Mutating a minibinder against a HicB-like antitoxin domain

The surface covered by the binder consisted of a helix, the strands beside it and the adjoining loops of a HicB-like antitoxin domain-containing protein from Candidatus Roizmanbacteria. It offered a mix of acidic, polar and hydrophobic side chains to an 83-residue, four-helix minibinder. All structures and outcomes here reflect a prediction model's view of the interface, and none was measured in a laboratory.

Target sequence: MLKRSEKVAQYDLTIKIEPQKDGGYLALCPEWSDCYAQGDTVDEAVLEITSVAQSLIDLYKEEGLEIPLKVKSKVNIANLFSIPIISTA

Starting binder sequence: HILELFERLLEEVAPGMDEEDKKKIREIAEQMRKMDEESYRKAKKILEELQKEFDDRNIRREFNILQSILDLYYRLKKEKEEQ

Co-folded model of the target and the binder:
Amino acid sequence: MLKRSEKVAQYDLTIKIEPQKDGGYLALCPEWSDCYAQGDTVDEAVLEITSVAQSLIDLYKEEGLEIPLKVKSKVNIANLFSIPIISTA
Amino acid sequence: HILELFERLLEEVAPGMDEEDKKKIREIAEQMRKMDEESYRKAKKILEELQKEFDDRNIRREFNILQSILDLYYRLKKEKEEQ
């Protein structure tokens, strides 16, 4: 009998990067308004929103909430990123 | 459980803070218990001010998460009030 105590799920996180007036960058998810993060560089902002997304997914699952990572994005390609998010089930 | 997680994360950042910053942390908790739109905006502003004070990446990451949890909590509270 195979043990399957945990299942890995993958979500596509569509992000948009916006420069901030005071310097730094805001990473946001157009389809998931709770999910955003700031960083000093574009790379940092991407890392930060990835971490936030992982924490929110875990929290949503603990609370029995539906994860809203489904939908078409209309942002242009230059500002659109897809990041795989791995979560334990 | 959302408010409990928020308070736990606040406790994780609090040890590196002086008394003025800890007072701001308590103000955020007070505003979250009310959680009307004005209280939400005030809590967000205080949290953003604290986030700018700290350069430690681990503390900054926790503040990023706290911002998202605050938004989630407010949105869920609004949805319950509209029912």

Binder helix 4 made most of the starting contacts, running from the target's acidic D40, E44 and E48, past its Y36 and V52, to its L59, Y60 and L65. Mutations were made only in the binder, and each mutant was built on the running best and compared with it.

I65F + Q67K ranked better than the starting design. Both positions lay on helix 4. The isoleucine had rested on target V52 and S55, whereas the larger phenylalanine reached S55 and L56. The lysine kept the glutamine's packing against target Y36 and added a hydrogen bond to Q38. Either change could have helped, and the pair became the running best.

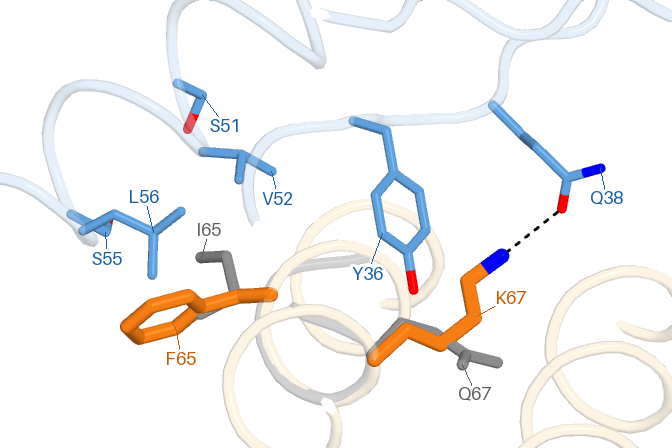
I65F + Q67K near target Y36, Q38, V52, S55 and L56, with old side chains in gray, new ones in orange and target residues in blue. Only one of the repeated predictions is pictured each time, with dashes for its possible hydrogen bonds; only those that persist from model to model count as bonds in the text.

I69M left the ranking about the same. On helix 4, methionine packed against target L59, which the isoleucine had only grazed, but binder L5 lost its contact with that leucine. One hydrophobic contact seemed to have replaced another, and I69 stayed.

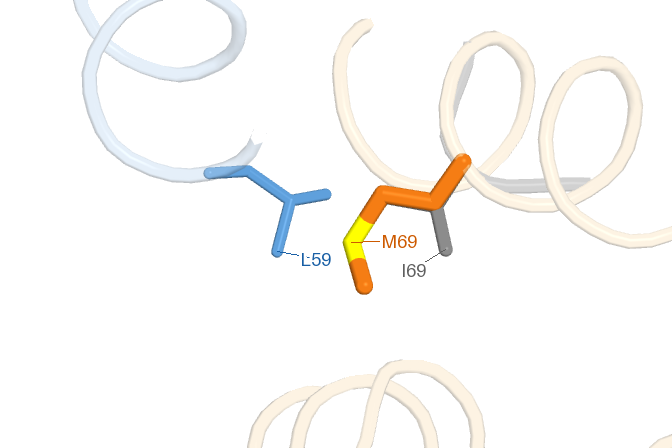
I69M beside target L59.

R60K + N64D was strongly disfavored by the calculation. The model could no longer place the binder reliably. On helix 4, R60 had formed salt bridges with target D40 and E44, while N64 had packed on A37 and hydrogen-bonded to the backbone of Q38. Lysine keeps the charge but bridges carboxylates less readily than arginine, and aspartate loses the amide donor while bringing negative charge near target E48. Either could explain the failure, and both were dropped.

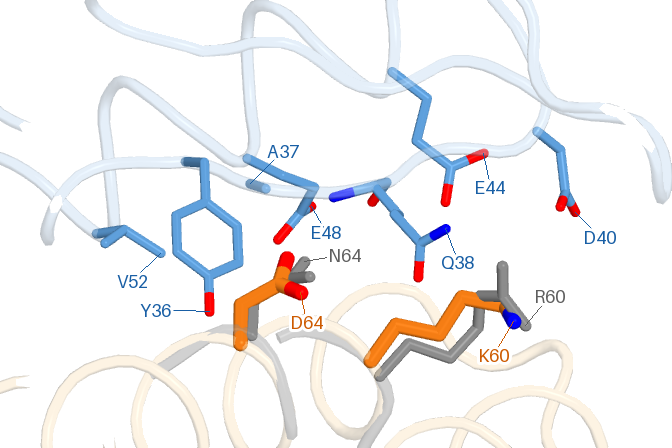
R60K + N64D laid onto the earlier design's pose, with target A37, Q38, D40, E44 and E48.

With Q51→F, the modelled interface improved. This helix 3 glutamine had scarcely reached target Q38, and the phenylalanine packed against it. A flat ring can cover the face of a polar side chain, so the added packing probably accounted for the gain. The mutation was carried forward.

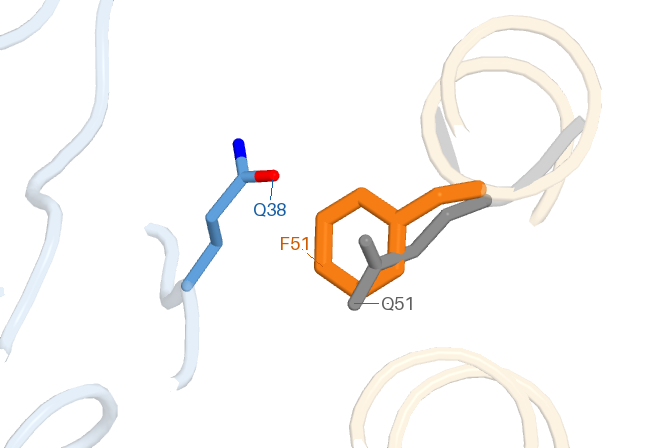
Q51→F beside target Q38.

K34→E + K67→M made little difference to the score. Binder position 34, on helix 2, had no lasting target contact with either charge. Methionine at 67 still lay against target Y36 but gave up the hydrogen bond to Q38, suggesting that this bond was dispensable. The running best was unchanged.

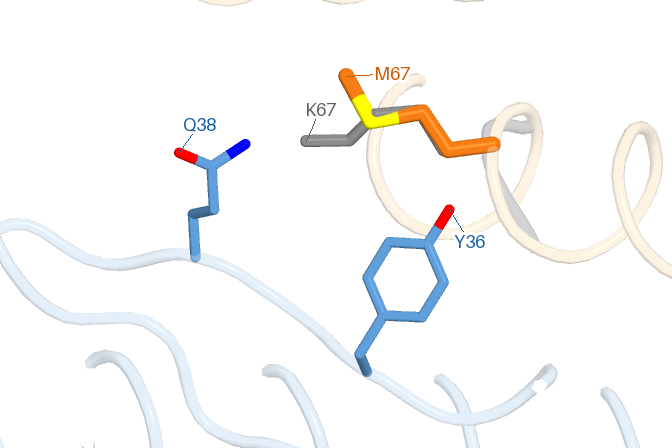
K67→M with target Y36 and Q38.

R61→Q + F65→W ranked worse. On helix 4, glutamine preserved the arginine's packing on target E48 and S51, but had a hydrogen bond to S51 in place of the salt bridge to E48. Tryptophan extended the contacts of position 65 from target S55 and L56 to L59. The bulkier ring may have fitted awkwardly, or glutamine may have suited its site poorly. Neither was kept.

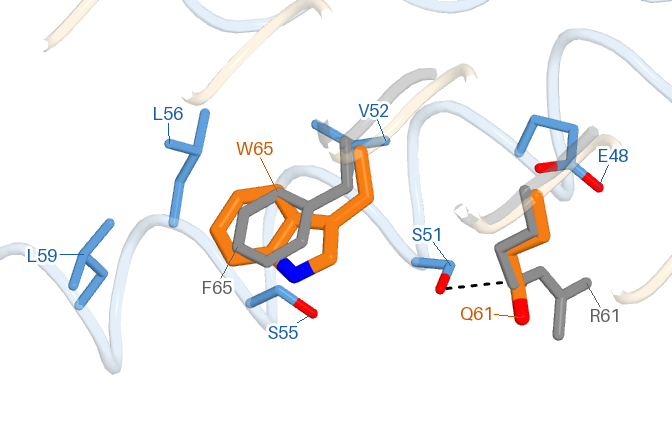
R61→Q + F65→W with target E48, S51, S55, L56 and L59.

S68→A + L72→I was inferior by the score. Alanine still touched target L56 but lacked the hydroxyl with which serine had bonded to the backbone of D34. One helical turn along, isoleucine retained target D34 and Y60 but lost the leucine's contacts with L59 and L65, and binder L5 also came away from L59. Both the missing hydrogen bond and the thinner packing were plausible costs, and the mutant was discarded.

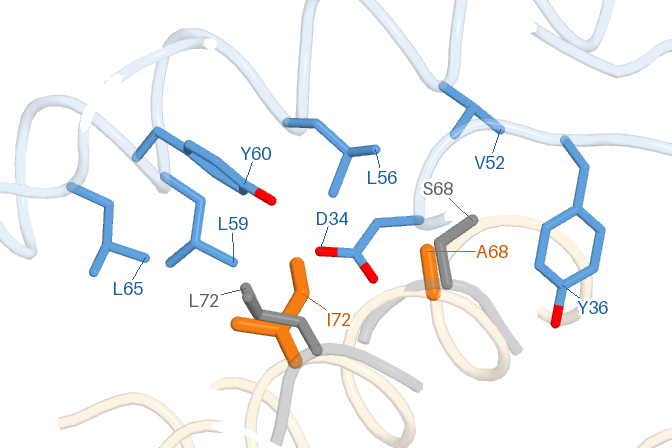
S68→A + L72→I with target D34, L56, L59, Y60 and L65.

For K52→L, the calculation showed no clear preference. The helix 3 lysine had formed a salt bridge with target D22, and leucine made no persistent contact. Salt bridges at the edge of an interface compete with water and often contribute little, which may have applied here. K52 remained.

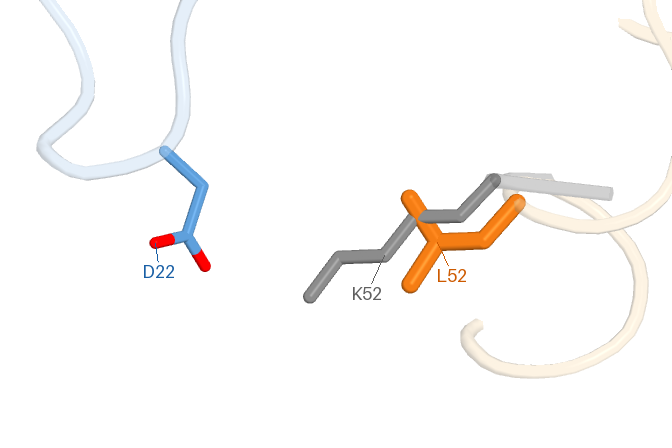
K52→L near target D22.

H1→S + I69→V was favored by the calculation. At the binder's N-terminus, histidine had packed on target E63, which serine hardly touched. Valine at 69, like isoleucine, only brushed target L59. The contacts did not explain the gain, but both smaller residues entered the running best.

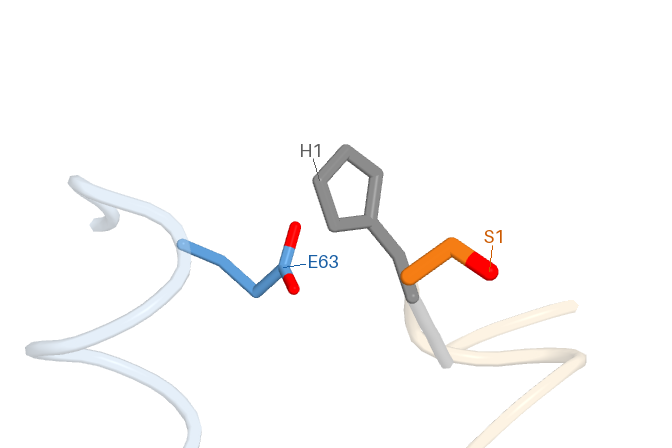
H1→S near target E63.

The modelled interface improved with R61→T + D71→S + E82→A, all on helix 4. Threonine replaced the arginine's packing and salt bridge with a hydrogen bond to target E48. The aspartate at 71 had packed on and hydrogen-bonded to target Y36, whereas serine did both with target D34. Position 82 had no regular target contact before or after.

Elsewhere, binder F51 reached target G39, binder N64 gained a hydrogen bond to target E48, and binder K44 switched from hydrogen bonding to packing on target Y36. Removing a negative charge near target D34 was a plausible benefit, though no mutation was tested alone. All three were carried forward.

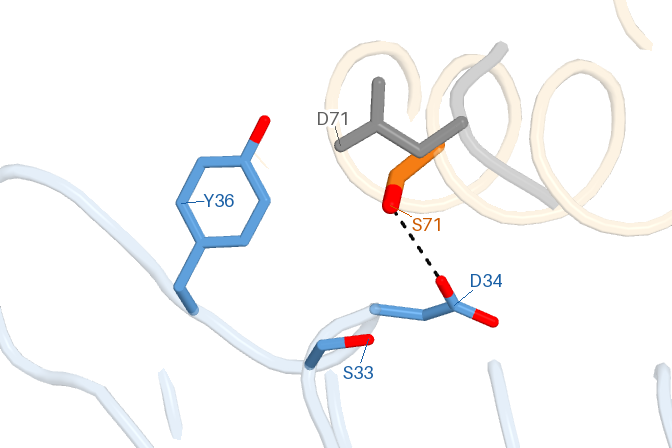
D71→S with target S33, D34 and Y36.

R33→K + F65→I ranked about level with the running best. Binder position 33, on helix 2, stayed clear of the target. Isoleucine at 65 held target V52 and S55 but lost L56, while binder I2 and V69 gained packing on target L59, perhaps in compensation. The mutant was not adopted.

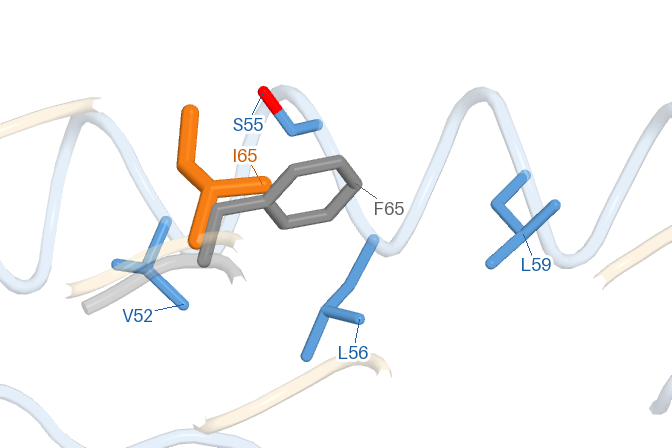
F65→I with target V52, S55, L56 and L59.

F51→Q + S68→W + L76→D ranked far worse. No dependable binding pose emerged, so only the old contacts offered clues. The mutant removed the ring that had covered target Q38 and G39, put the largest side chain where a small serine had fitted between target D34 and L56, and placed a charge where leucine had packed on target L65. The first change undid an earlier gain, and the others could have added crowding and a poorly solvated charge. All were rejected.

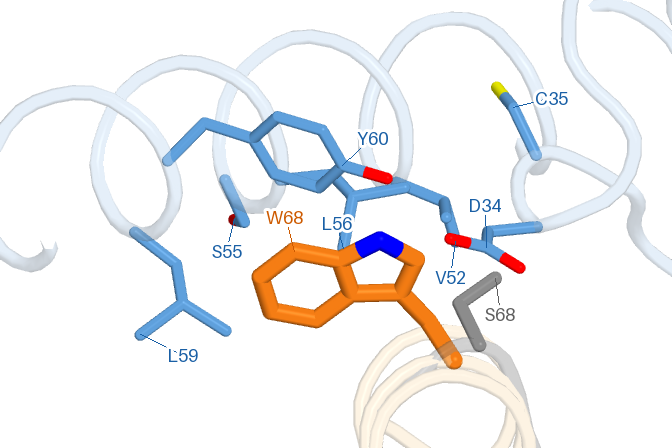
S68→W laid onto the earlier design's pose, with target D34, C35, V52, L56 and Y60.

K24→L had no appreciable effect on the ranking. Neither residue at this helix 2 position made sustained contact with the target, so the added hydrophobic surface apparently had nothing to offer the interface. The lysine was retained.

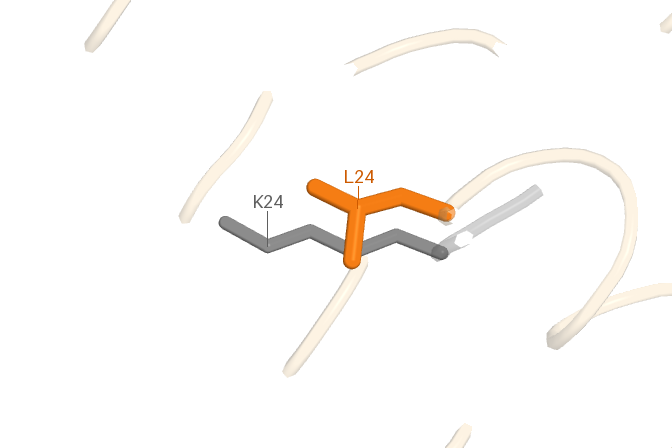
K24→L, with no target residue close enough to be drawn.

With T61→K + S68→R, the modelled interface deteriorated sharply. The binder adopted a different pose. Position 61 traded its hydrogen bond to target E48 for a salt bridge with E44. Arginine at 68 packed on target Y36 and bonded to its backbone, abandoning the serine's contacts with D34 and L56. A long side chain may not have fitted the serine's space, although the lysine could also have driven the shift. Neither was carried forward.

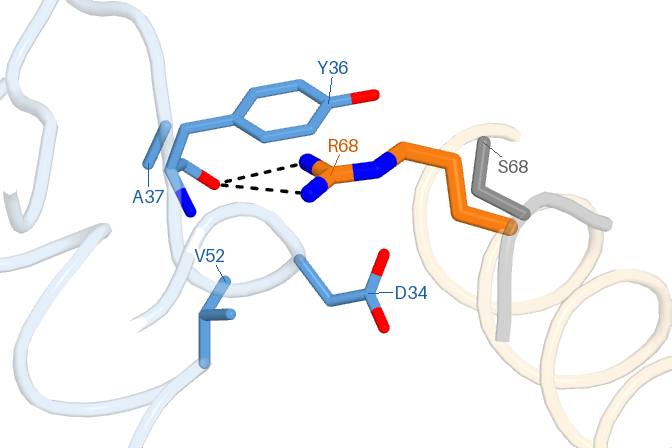
S68→R with target D34, Y36, A37 and V52, the old binder laid onto the new pose.

L5→Y + E11→R, both on helix 1, scored much like the running best. Tyrosine packed on target L59 as leucine had, and position 11 formed no stable contact either way. Binder V69 gained contact with L59 while binder L72 lost it, which looked like an even exchange. The mutations were set aside.

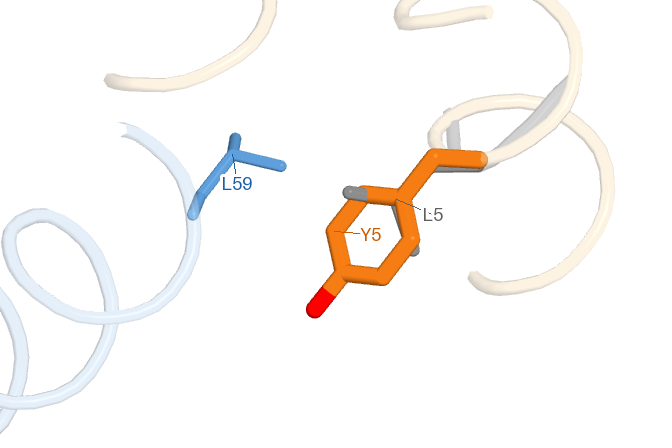
L5→Y beside target L59.

F65→R + S71→I was markedly inferior by the score. The model found no convincing placement for the binder. Arginine brought a charge to where phenylalanine had covered target V52, S55 and L56, and isoleucine could not supply the serine's hydrogen bond to target D34. Mismatched polarity at either site could have been responsible, and both mutations were dropped.

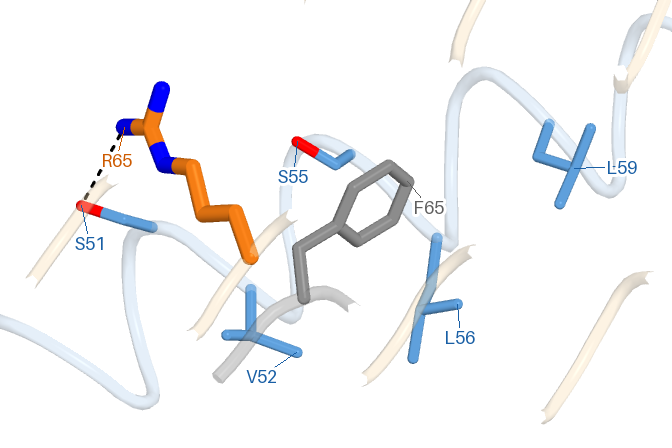
F65→R with target S51, V52, S55, L56 and L59.

F65→I + K67→L ranked neither better nor worse. Isoleucine again kept target V52 and S55 but not L56, and binder V69 gained packing on target L59. Leucine at 67 packed on target Y36 without the lysine's hydrogen bonds to Y36 and Q38, while binder K44 lost its packing on Y36. Hydrophobic contact appeared sufficient at both mutated positions, but the running best stood.

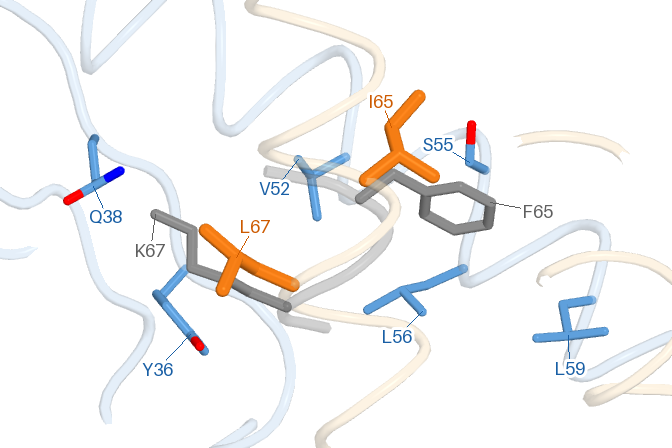
F65→I + K67→L with target Y36, Q38, V52, S55, L56 and L59.

L5→Y alone was about neutral in the calculation. Tyrosine took over the leucine's contact with target L59, and binder V69 also packed there. The site seemed to accept a larger ring without rewarding it, so L5 stayed.

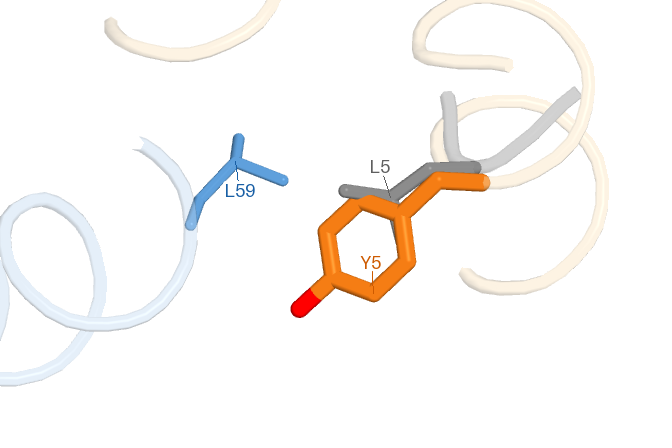
L5→Y on its own, next to target L59.

The best design overall carried H1→S + Q51→F + R61→T + I65→F + Q67→K + I69→V + D71→S + E82→A. It ranked far better than the start, and its interface was predicted with confidence.

Final binder sequence: SILELFERLLEEVAPGMDEEDKKKIREIAEQMRKMDEESYRKAKKILEELFKEFDDRNIRTEFNFLKSVLSLYYRLKKEKEAQ

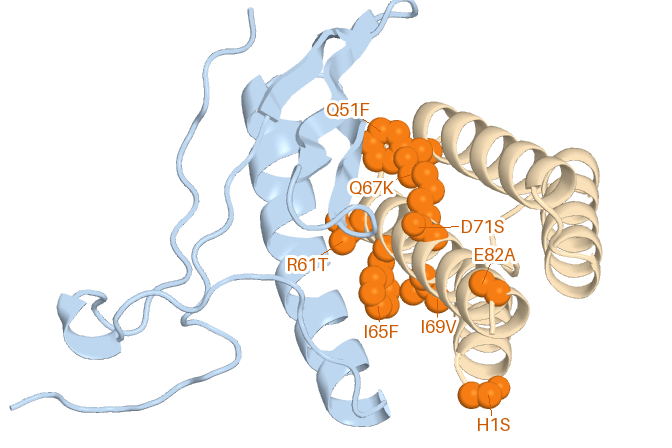
The final complex, with the target in pale blue, the binder in pale orange and side chains that differ from the start as orange spheres.

Against this target, the predictions favored a binder whose helix 4 matched the changing chemistry of the surface. At one end, binder R60 paired with target D40 and E44, T61 hydrogen-bonded to target E48, and the N64 amide reached target E48 and the Q38 backbone. In the middle, the favored designs had phenylalanine or isoleucine at 65 over target V52 and S55, and a side chain at 67 able to pack on target Y36, with lysine, methionine and leucine all serving. Small serines at 68 and 71 hydrogen-bonded to target D34. At the other end, binder L72 and L76 covered the patch formed by target L59, Y60 and L65, while R75 bonded to target D34 and Y60. From helix 3, phenylalanine at 51 over target Q38 gave the only gain traceable to a single mutation.

The predictions argued against bulk at binder position 68, charge at 65 or 76, an acid at 64, isoleucine at 71 or 72, and replacing R60. These changes were only tested in combinations, so each remained a suspect rather than an established cause. Mutations on helix 2 and removal of the salt bridge to target D22 made little predicted difference.